# Mutating a minibinder against a SnoaL-like polyketide cyclase

The target is a SnoaL-like polyketide cyclase from Bacteroidota.

Target sequence: MSNKRELDNLSPVEKVLHFWNNVWSPPYNLDLIDELMVEDFIITNSGKDIIGRDNFKAWVAGFLKTVTDSKLENLEIFESKDGTRVVSRWKFTGYHNGMFGITPNGKPIELTGTAIWEIRDNKLAHNWVERSAFEVYKQLI

Starting binder: SPKLQKHIDKLEIFVINNPGMDKEKLKKIVRKKLQKFLKKNGMSLTPKPMEILIEMLMALRPAINQ

Folding the sequences together gives this model.
């Protein structure tokens, strides 16, 4: 488990990877959100914002309950020359346990996405994401 | 349900082919079409999945003033 000074030394890419490898995959360490993100963090998902690090943390906790044995794999990741942006393509897998309010049935899911991350004050500040949510939804109903 | 999936594909096409329709009018028509299909086929969606589906279909609307 990394301490605060160790996290501050991660590159922009390493910060994003650390978040995904430990929050969206085992051990699902949600407290890393407090360490890696600014207090006024925003996620913009298909044009809809969740504003505030605490609100984001609560949203992540809720989402993780809807998919069992989940993990996130980066397919491609890189940062801008000035280190203020990280771009990632990723794949999130697991088993349906209540996604979209649909009755759990354990069906395997594969959700893909592309994200742009903003770095500000040496922390994650904004995530703009587009995901294959509608295709997964159609598979589950 | 492949039958429901096919119906949703038709609703997608309907939304895309009505780019000038008022959003609230289009939403009402799409909801009615979906409800009729579900009833006819002995299917149901609880309220949360229903509203999510409607919003996902509305997100397919072309930009109106482009």

All structures and binding effects described here are computed predictions, not measurements.

## Step 1: Pro49→Trp/Met56→Leu

The binder with Pro49→Trp/Met56→Leu is predicted to underperform the reference, meaning the best design so far, here the starting binder. Both positions sit in helix 3. Pro49 originally rests against the target's Gly101 and Ile102, with a backbone hydrogen bond to Tyr137, while Met56 contacts the target's Phe100, Ala133, Phe134 and Tyr137. The variant cannot be placed reliably, and neither mutation can be blamed alone.

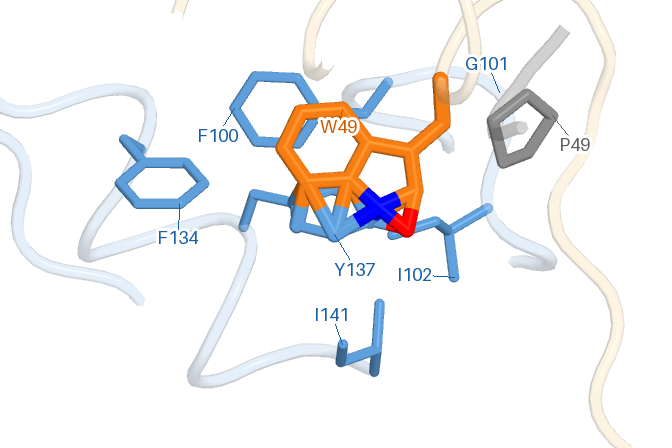
Pro49→Trp near target Gly101, Ile102 and Tyr137, with the old side chain gray, the new one orange and target residues blue. These views use one predicted model apiece and draw its polar contacts as dashes; the description keeps to bonds found in a majority of the models.

## Step 2: Met56→Ser

Predicted binding strength for the Met56→Ser variant is lower than for the reference. Its new contacts are uncertain, but small, polar serine probably cannot cover the aromatic patch that methionine reaches.

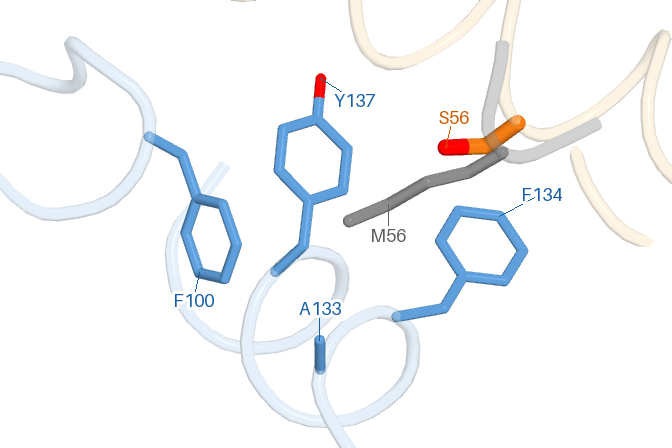
Met56→Ser beside target Phe100, Ala133, Phe134 and Tyr137.

## Step 3: Leu45→Ile

The modelled interface after Leu45→Ile is plausibly less stable. Leu45, in a binder loop, only grazes the target's Tyr137 and Ile141. With no dependable structure for the variant complex, the contacts don't explain the loss.

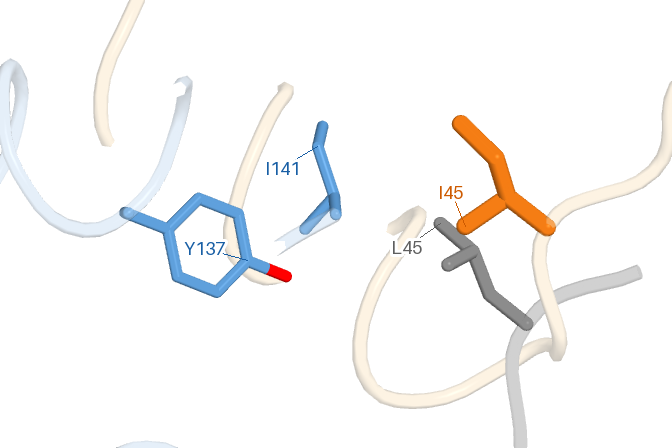
Leu45→Ile near target Tyr137 and Ile141.

## Step 4: Pro49→Asn/Leu53→Ile

Relative to the reference, Pro49→Asn/Leu53→Ile is predicted to weaken the association. Leu53, in helix 3, lies against the target's Phe134 and Tyr137. Isoleucine branches closer to the backbone, and asparagine adds polarity at position 49, but the variant's placement is uncertain and the two effects can't be separated.

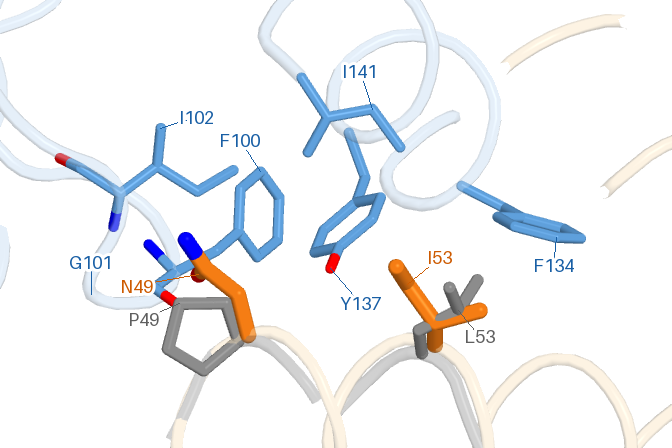
Pro49→Asn/Leu53→Ile laid onto the earlier design's pose, near target Gly101, Ile102, Phe134 and Tyr137.

## Step 5: Pro49→Ala

With Pro49→Ala in place, the binder is predicted to outperform the reference, and so replaces it. Alanine gives up proline's packing against the target's Gly101 and Ile102 but keeps the backbone hydrogen bond to Tyr137. The binder's Thr46 also gains a hydrogen bond to the backbone of target Gly101. Removing the rigid proline ring may let the neighboring loop settle against the target.

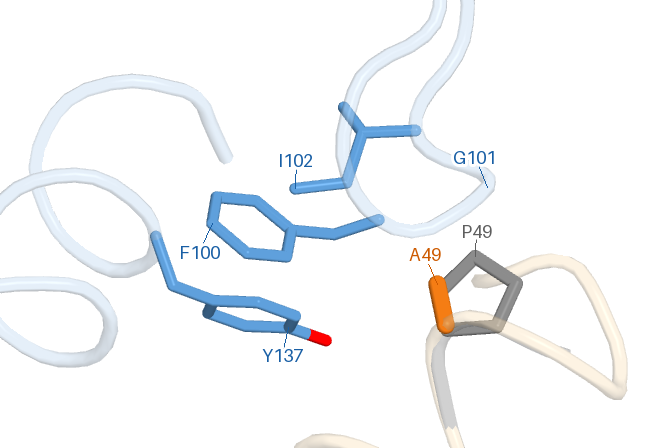
Pro49→Ala beside target Phe100, Gly101, Ile102 and Tyr137.

## Step 6: Leu53→Gly/Glu55→Asp

The binder with Leu53→Gly/Glu55→Asp is expected to outbind the reference, and both helix 3 mutations are carried forward. Gly53 loses leucine's packing and only brushes the target's Tyr137. Asp55 forms a salt bridge with the target's Lys48, whereas Glu55 had no lasting contact.

Elsewhere, the binder's Leu45 now meets target Ile141, and Ala49 meets target Ile102. Less bulk at position 53 may allow a closer fit, though neither mutation is tested alone.

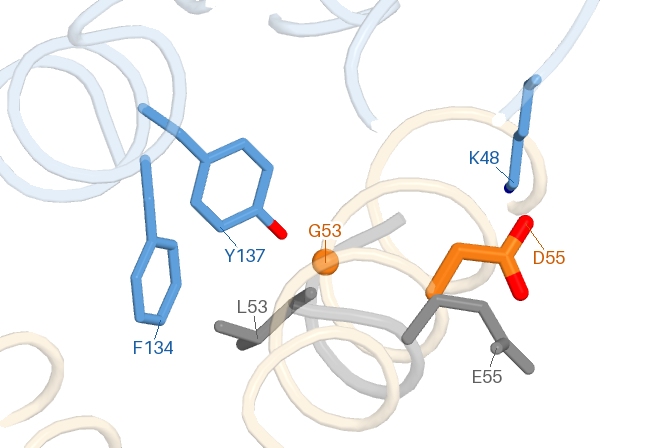
Leu53→Gly/Glu55→Asp with target Lys48, Phe134 and Tyr137.

## Step 7: Leu57→Lys

Computed binding strength for the Leu57→Lys variant is far lower than for the reference. Leu57, in helix 3, leans on the target's Phe134. No trustworthy arrangement emerges for the variant, but burying a charge against that nonpolar ring is probably costly.

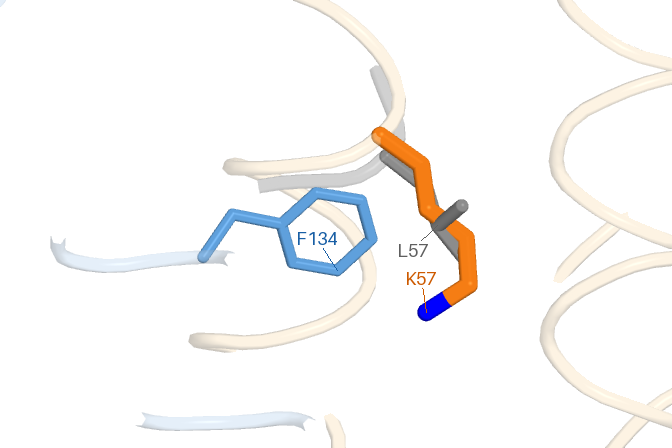
Leu57→Lys beside target Phe134.

## Step 8: Ile8→Gln

After Ile8→Gln, the predicted interface is plausibly less stable. Ile8, in helix 1, touches the target's Phe134, Lys138 and Ile141. Glutamine loses Phe134, and the binder's Ile52 also comes away from target Tyr137. A polar amide seems a poor substitute on this largely hydrophobic surface.

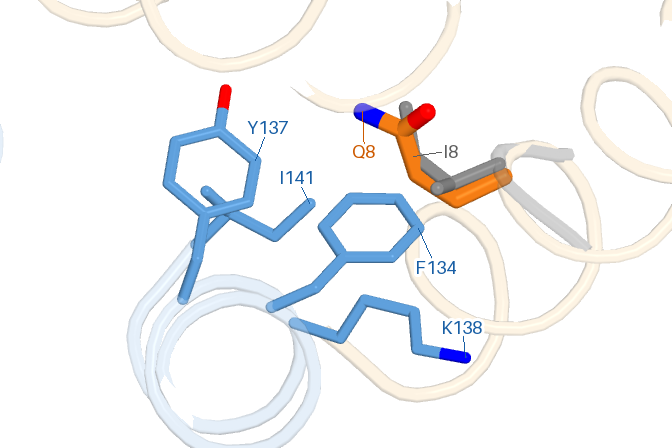
Ile8→Gln near target Phe134, Tyr137, Lys138 and Ile141.

## Step 9: Ala49→Pro

Compared with the reference, Ala49→Pro weakens the predicted association. Proline regains its contact with the target's Gly101, but the hydrogen bond from binder Thr46 to that residue disappears. This mirrors step 5 and suggests that the bond matters more than the extra packing.

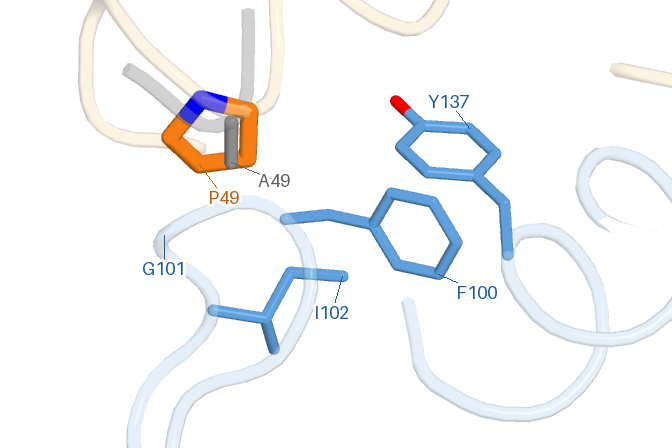
Ala49→Pro beside target Phe100, Gly101, Ile102 and Tyr137.

## Step 10: Met56→Phe

With Met56→Phe in place, the binder is predicted to outperform the reference, and the mutation is kept. Phenylalanine touches the same target residues as methionine: Phe100, Ala133, Phe134 and Tyr137. The gain may therefore come from fit, with a broad, rigid ring filling this aromatic patch better than a flexible chain.

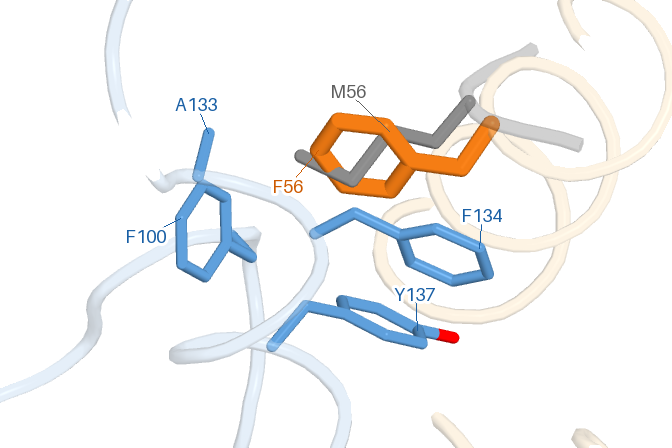
Met56→Phe among target Phe100, Ala133, Phe134 and Tyr137.

## Step 11: Phe56→His

The binder with Phe56→His is predicted to fall far short of the reference. Histidine retains the target's Phe134 but loses Phe100, Ala133 and Tyr137. Its ring is smaller and more polar, so aromatic character alone appears insufficient.

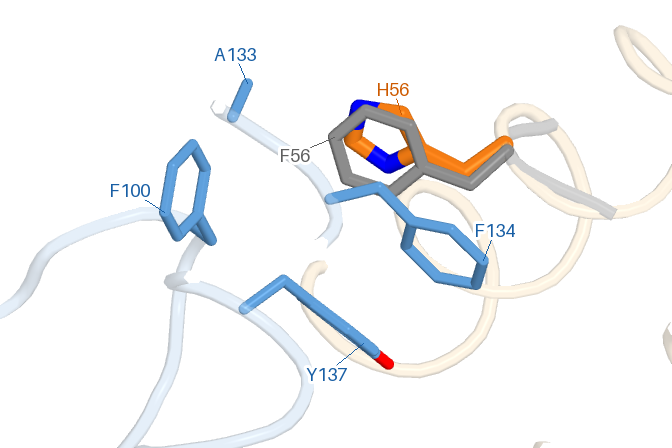
Phe56→His among target Phe100, Ala133, Phe134 and Tyr137.

## Step 12: Ile8→Trp

Modelled binding strength for the Ile8→Trp variant is lower than for the reference. Tryptophan keeps isoleucine's partners and adds the target's Tyr137. However, binder Ser1 loses its backbone hydrogen bond with target Ile141, and binder Asp9 loses its salt bridge with target Lys138. The bulky ring may nudge helix 1 out of position.

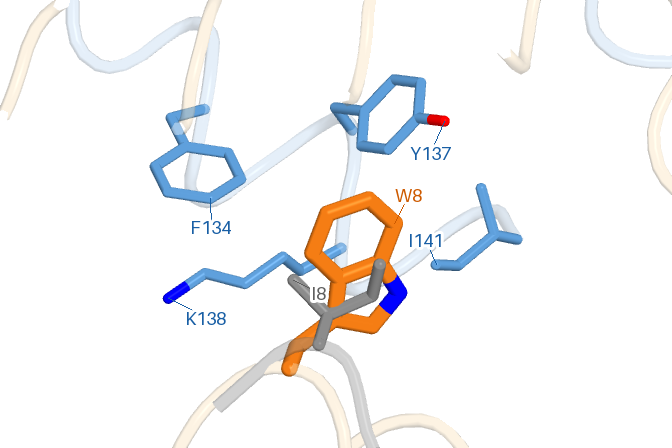
Ile8→Trp near target Phe134, Tyr137, Lys138 and Ile141.

## Step 13: Ile52→Thr/Ala63→Pro

The computed interface after Ile52→Thr/Ala63→Pro is plausibly as stable as before, so the reference stays. In helix 3, threonine preserves isoleucine's contacts with the target's Phe100 and Tyr137, perhaps because it is similarly branched. Loop position 63 has no persistent target contact either way. The binder's own Lys48 picks up target Phe100, without evident net benefit.

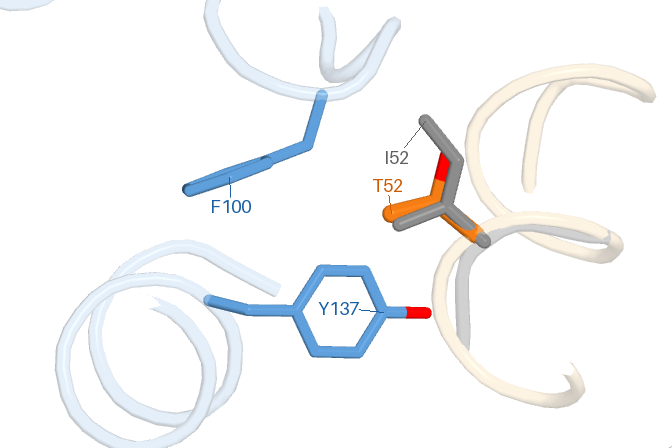
Ile52→Thr beside target Phe100 and Tyr137.

## Step 14: Asp55→Gln

Relative to the reference, Asp55→Gln leaves the predicted association about the same and is not kept. Asp55 by now only skims the target's Lys48, as does glutamine. The salt bridge from step 6 therefore seems dispensable in this design.

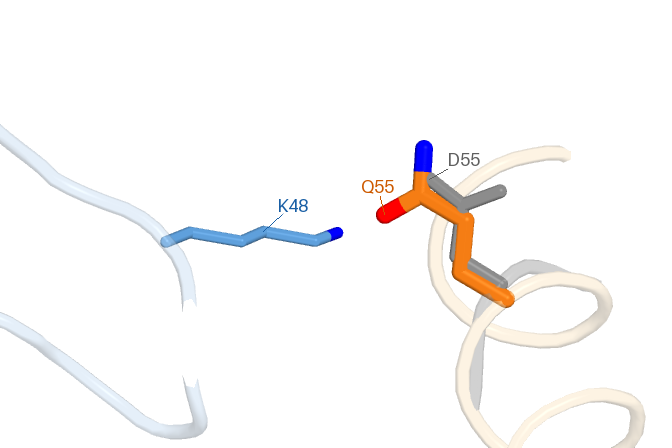
Asp55→Gln near target Lys48.

## Step 15: Gln5→Glu

With Gln5→Glu in place, the binder is expected to match the reference, which is retained. In helix 1, glutamate still lies against the target's Lys138 but loses the hydrogen bond to its backbone. Attraction between the opposite charges might compensate, although no salt bridge appears.

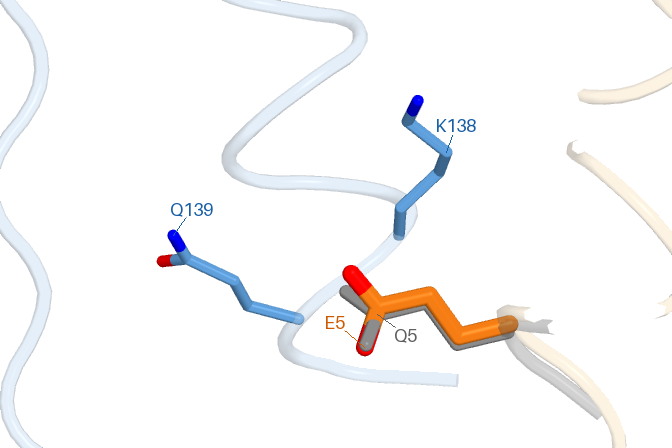
Gln5→Glu beside target Lys138 and Gln139.

## Step 16: Gly53→Phe

The binder with Gly53→Phe is predicted to underperform the reference by a wide margin. Where glycine hardly reaches the target, phenylalanine contacts its Phe134, Tyr137 and Ile141. Meanwhile, binder Ser1 loses its hydrogen bond with target Ile141, and binder Gln5 and Ile8 stop packing against target Lys138 and Phe134, respectively. The ring probably acts as a wedge that displaces helix 1.

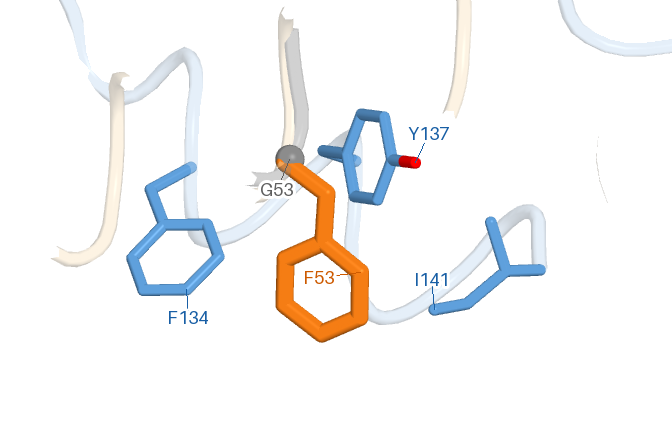
Gly53→Phe near target Phe134, Tyr137 and Ile141.

## Step 17: Phe56→Ala

Predicted binding strength for the Phe56→Ala variant is far below that of the reference. Alanine reaches only the target's Phe134, losing Phe100, Ala133 and Tyr137. A methyl group is nonpolar but apparently much too small for this patch.

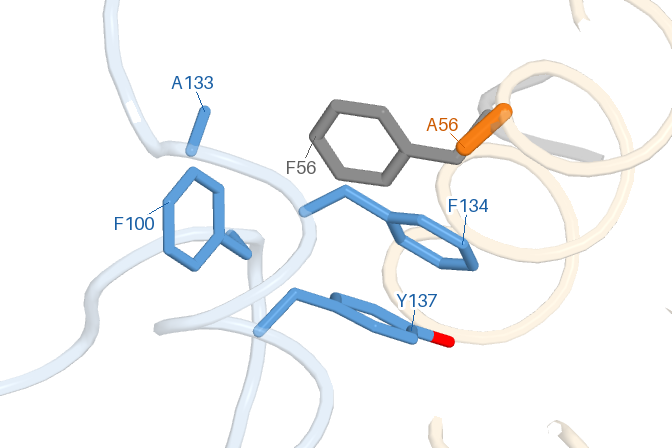
Phe56→Ala among target Phe100, Ala133, Phe134 and Tyr137.

## Step 18: Ala49→Gln/Phe56→Met

The modelled interface after Ala49→Gln/Phe56→Met is plausibly far less stable. In the reference, Ala49 engages the target's Ile102 and Tyr137, and Phe56 fills the aromatic patch. The variant's contacts can't be assigned reliably. Step 10 suggests that returning to methionine costs something, while glutamine's share is unknown.

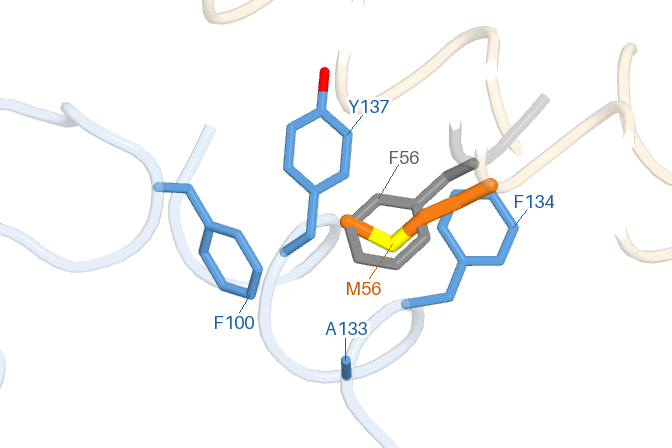
Phe56→Met with target Phe100, Ala133, Phe134 and Tyr137.

## The final design: Pro49→Ala/Leu53→Gly/Glu55→Asp/Met56→Phe

The best design overall comes from step 10. It is predicted to bind far better than the starting binder, with a confidently modelled interface.

Final binder: SPKLQKHIDKLEIFVINNPGMDKEKLKKIVRKKLQKFLKKNGMSLTPKAMEIGIDFLMALRPAINQ

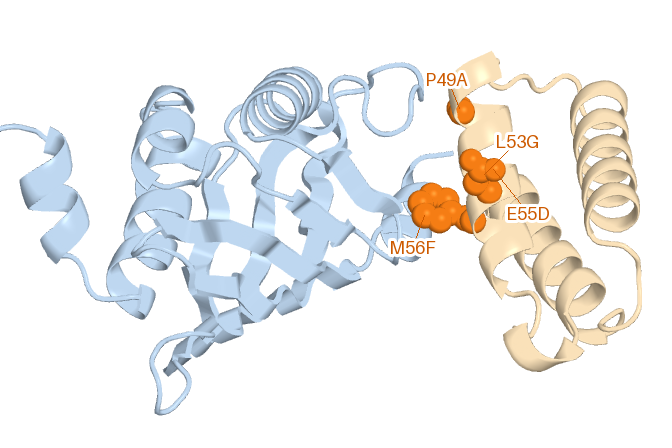
The whole final complex, with the target pale blue, the binder pale orange and side chains that differ from the start as orange spheres.

## What this target wants from a binder

The predictions favor hydrophobic coverage of the target's Phe100, Ala133, Phe134 and Tyr137. Binder position 56 is central and does best with a large nonpolar side chain, with phenylalanine leading those tried. Leucine at 57 and isoleucine at 8 add packing around target Phe134.

Small residues are favored nearby. Alanine at 49 goes with a hydrogen bond from binder Thr46 to target Gly101. Glycine at 53 appears to leave room for a close fit, though it was introduced alongside Asp55.

The final model also pairs binder Asp9 and Glu12 with target Lys138 through salt bridges, while the binder's Ser1 backbone, Leu4 and Leu45 hold target Ile141. Of these, only Leu45 was mutated, and it is favored over isoleucine. Binder positions 5, 52, 55 and 63 seem to tolerate the changes tried.

The predictions argue against small or polar residues at 56, lysine at 57, proline at 49, a bulky ring at 53, and glutamine or tryptophan at 8. A larger side chain can gain contacts of its own while costing others across the interface, so judge each mutation by the whole fit.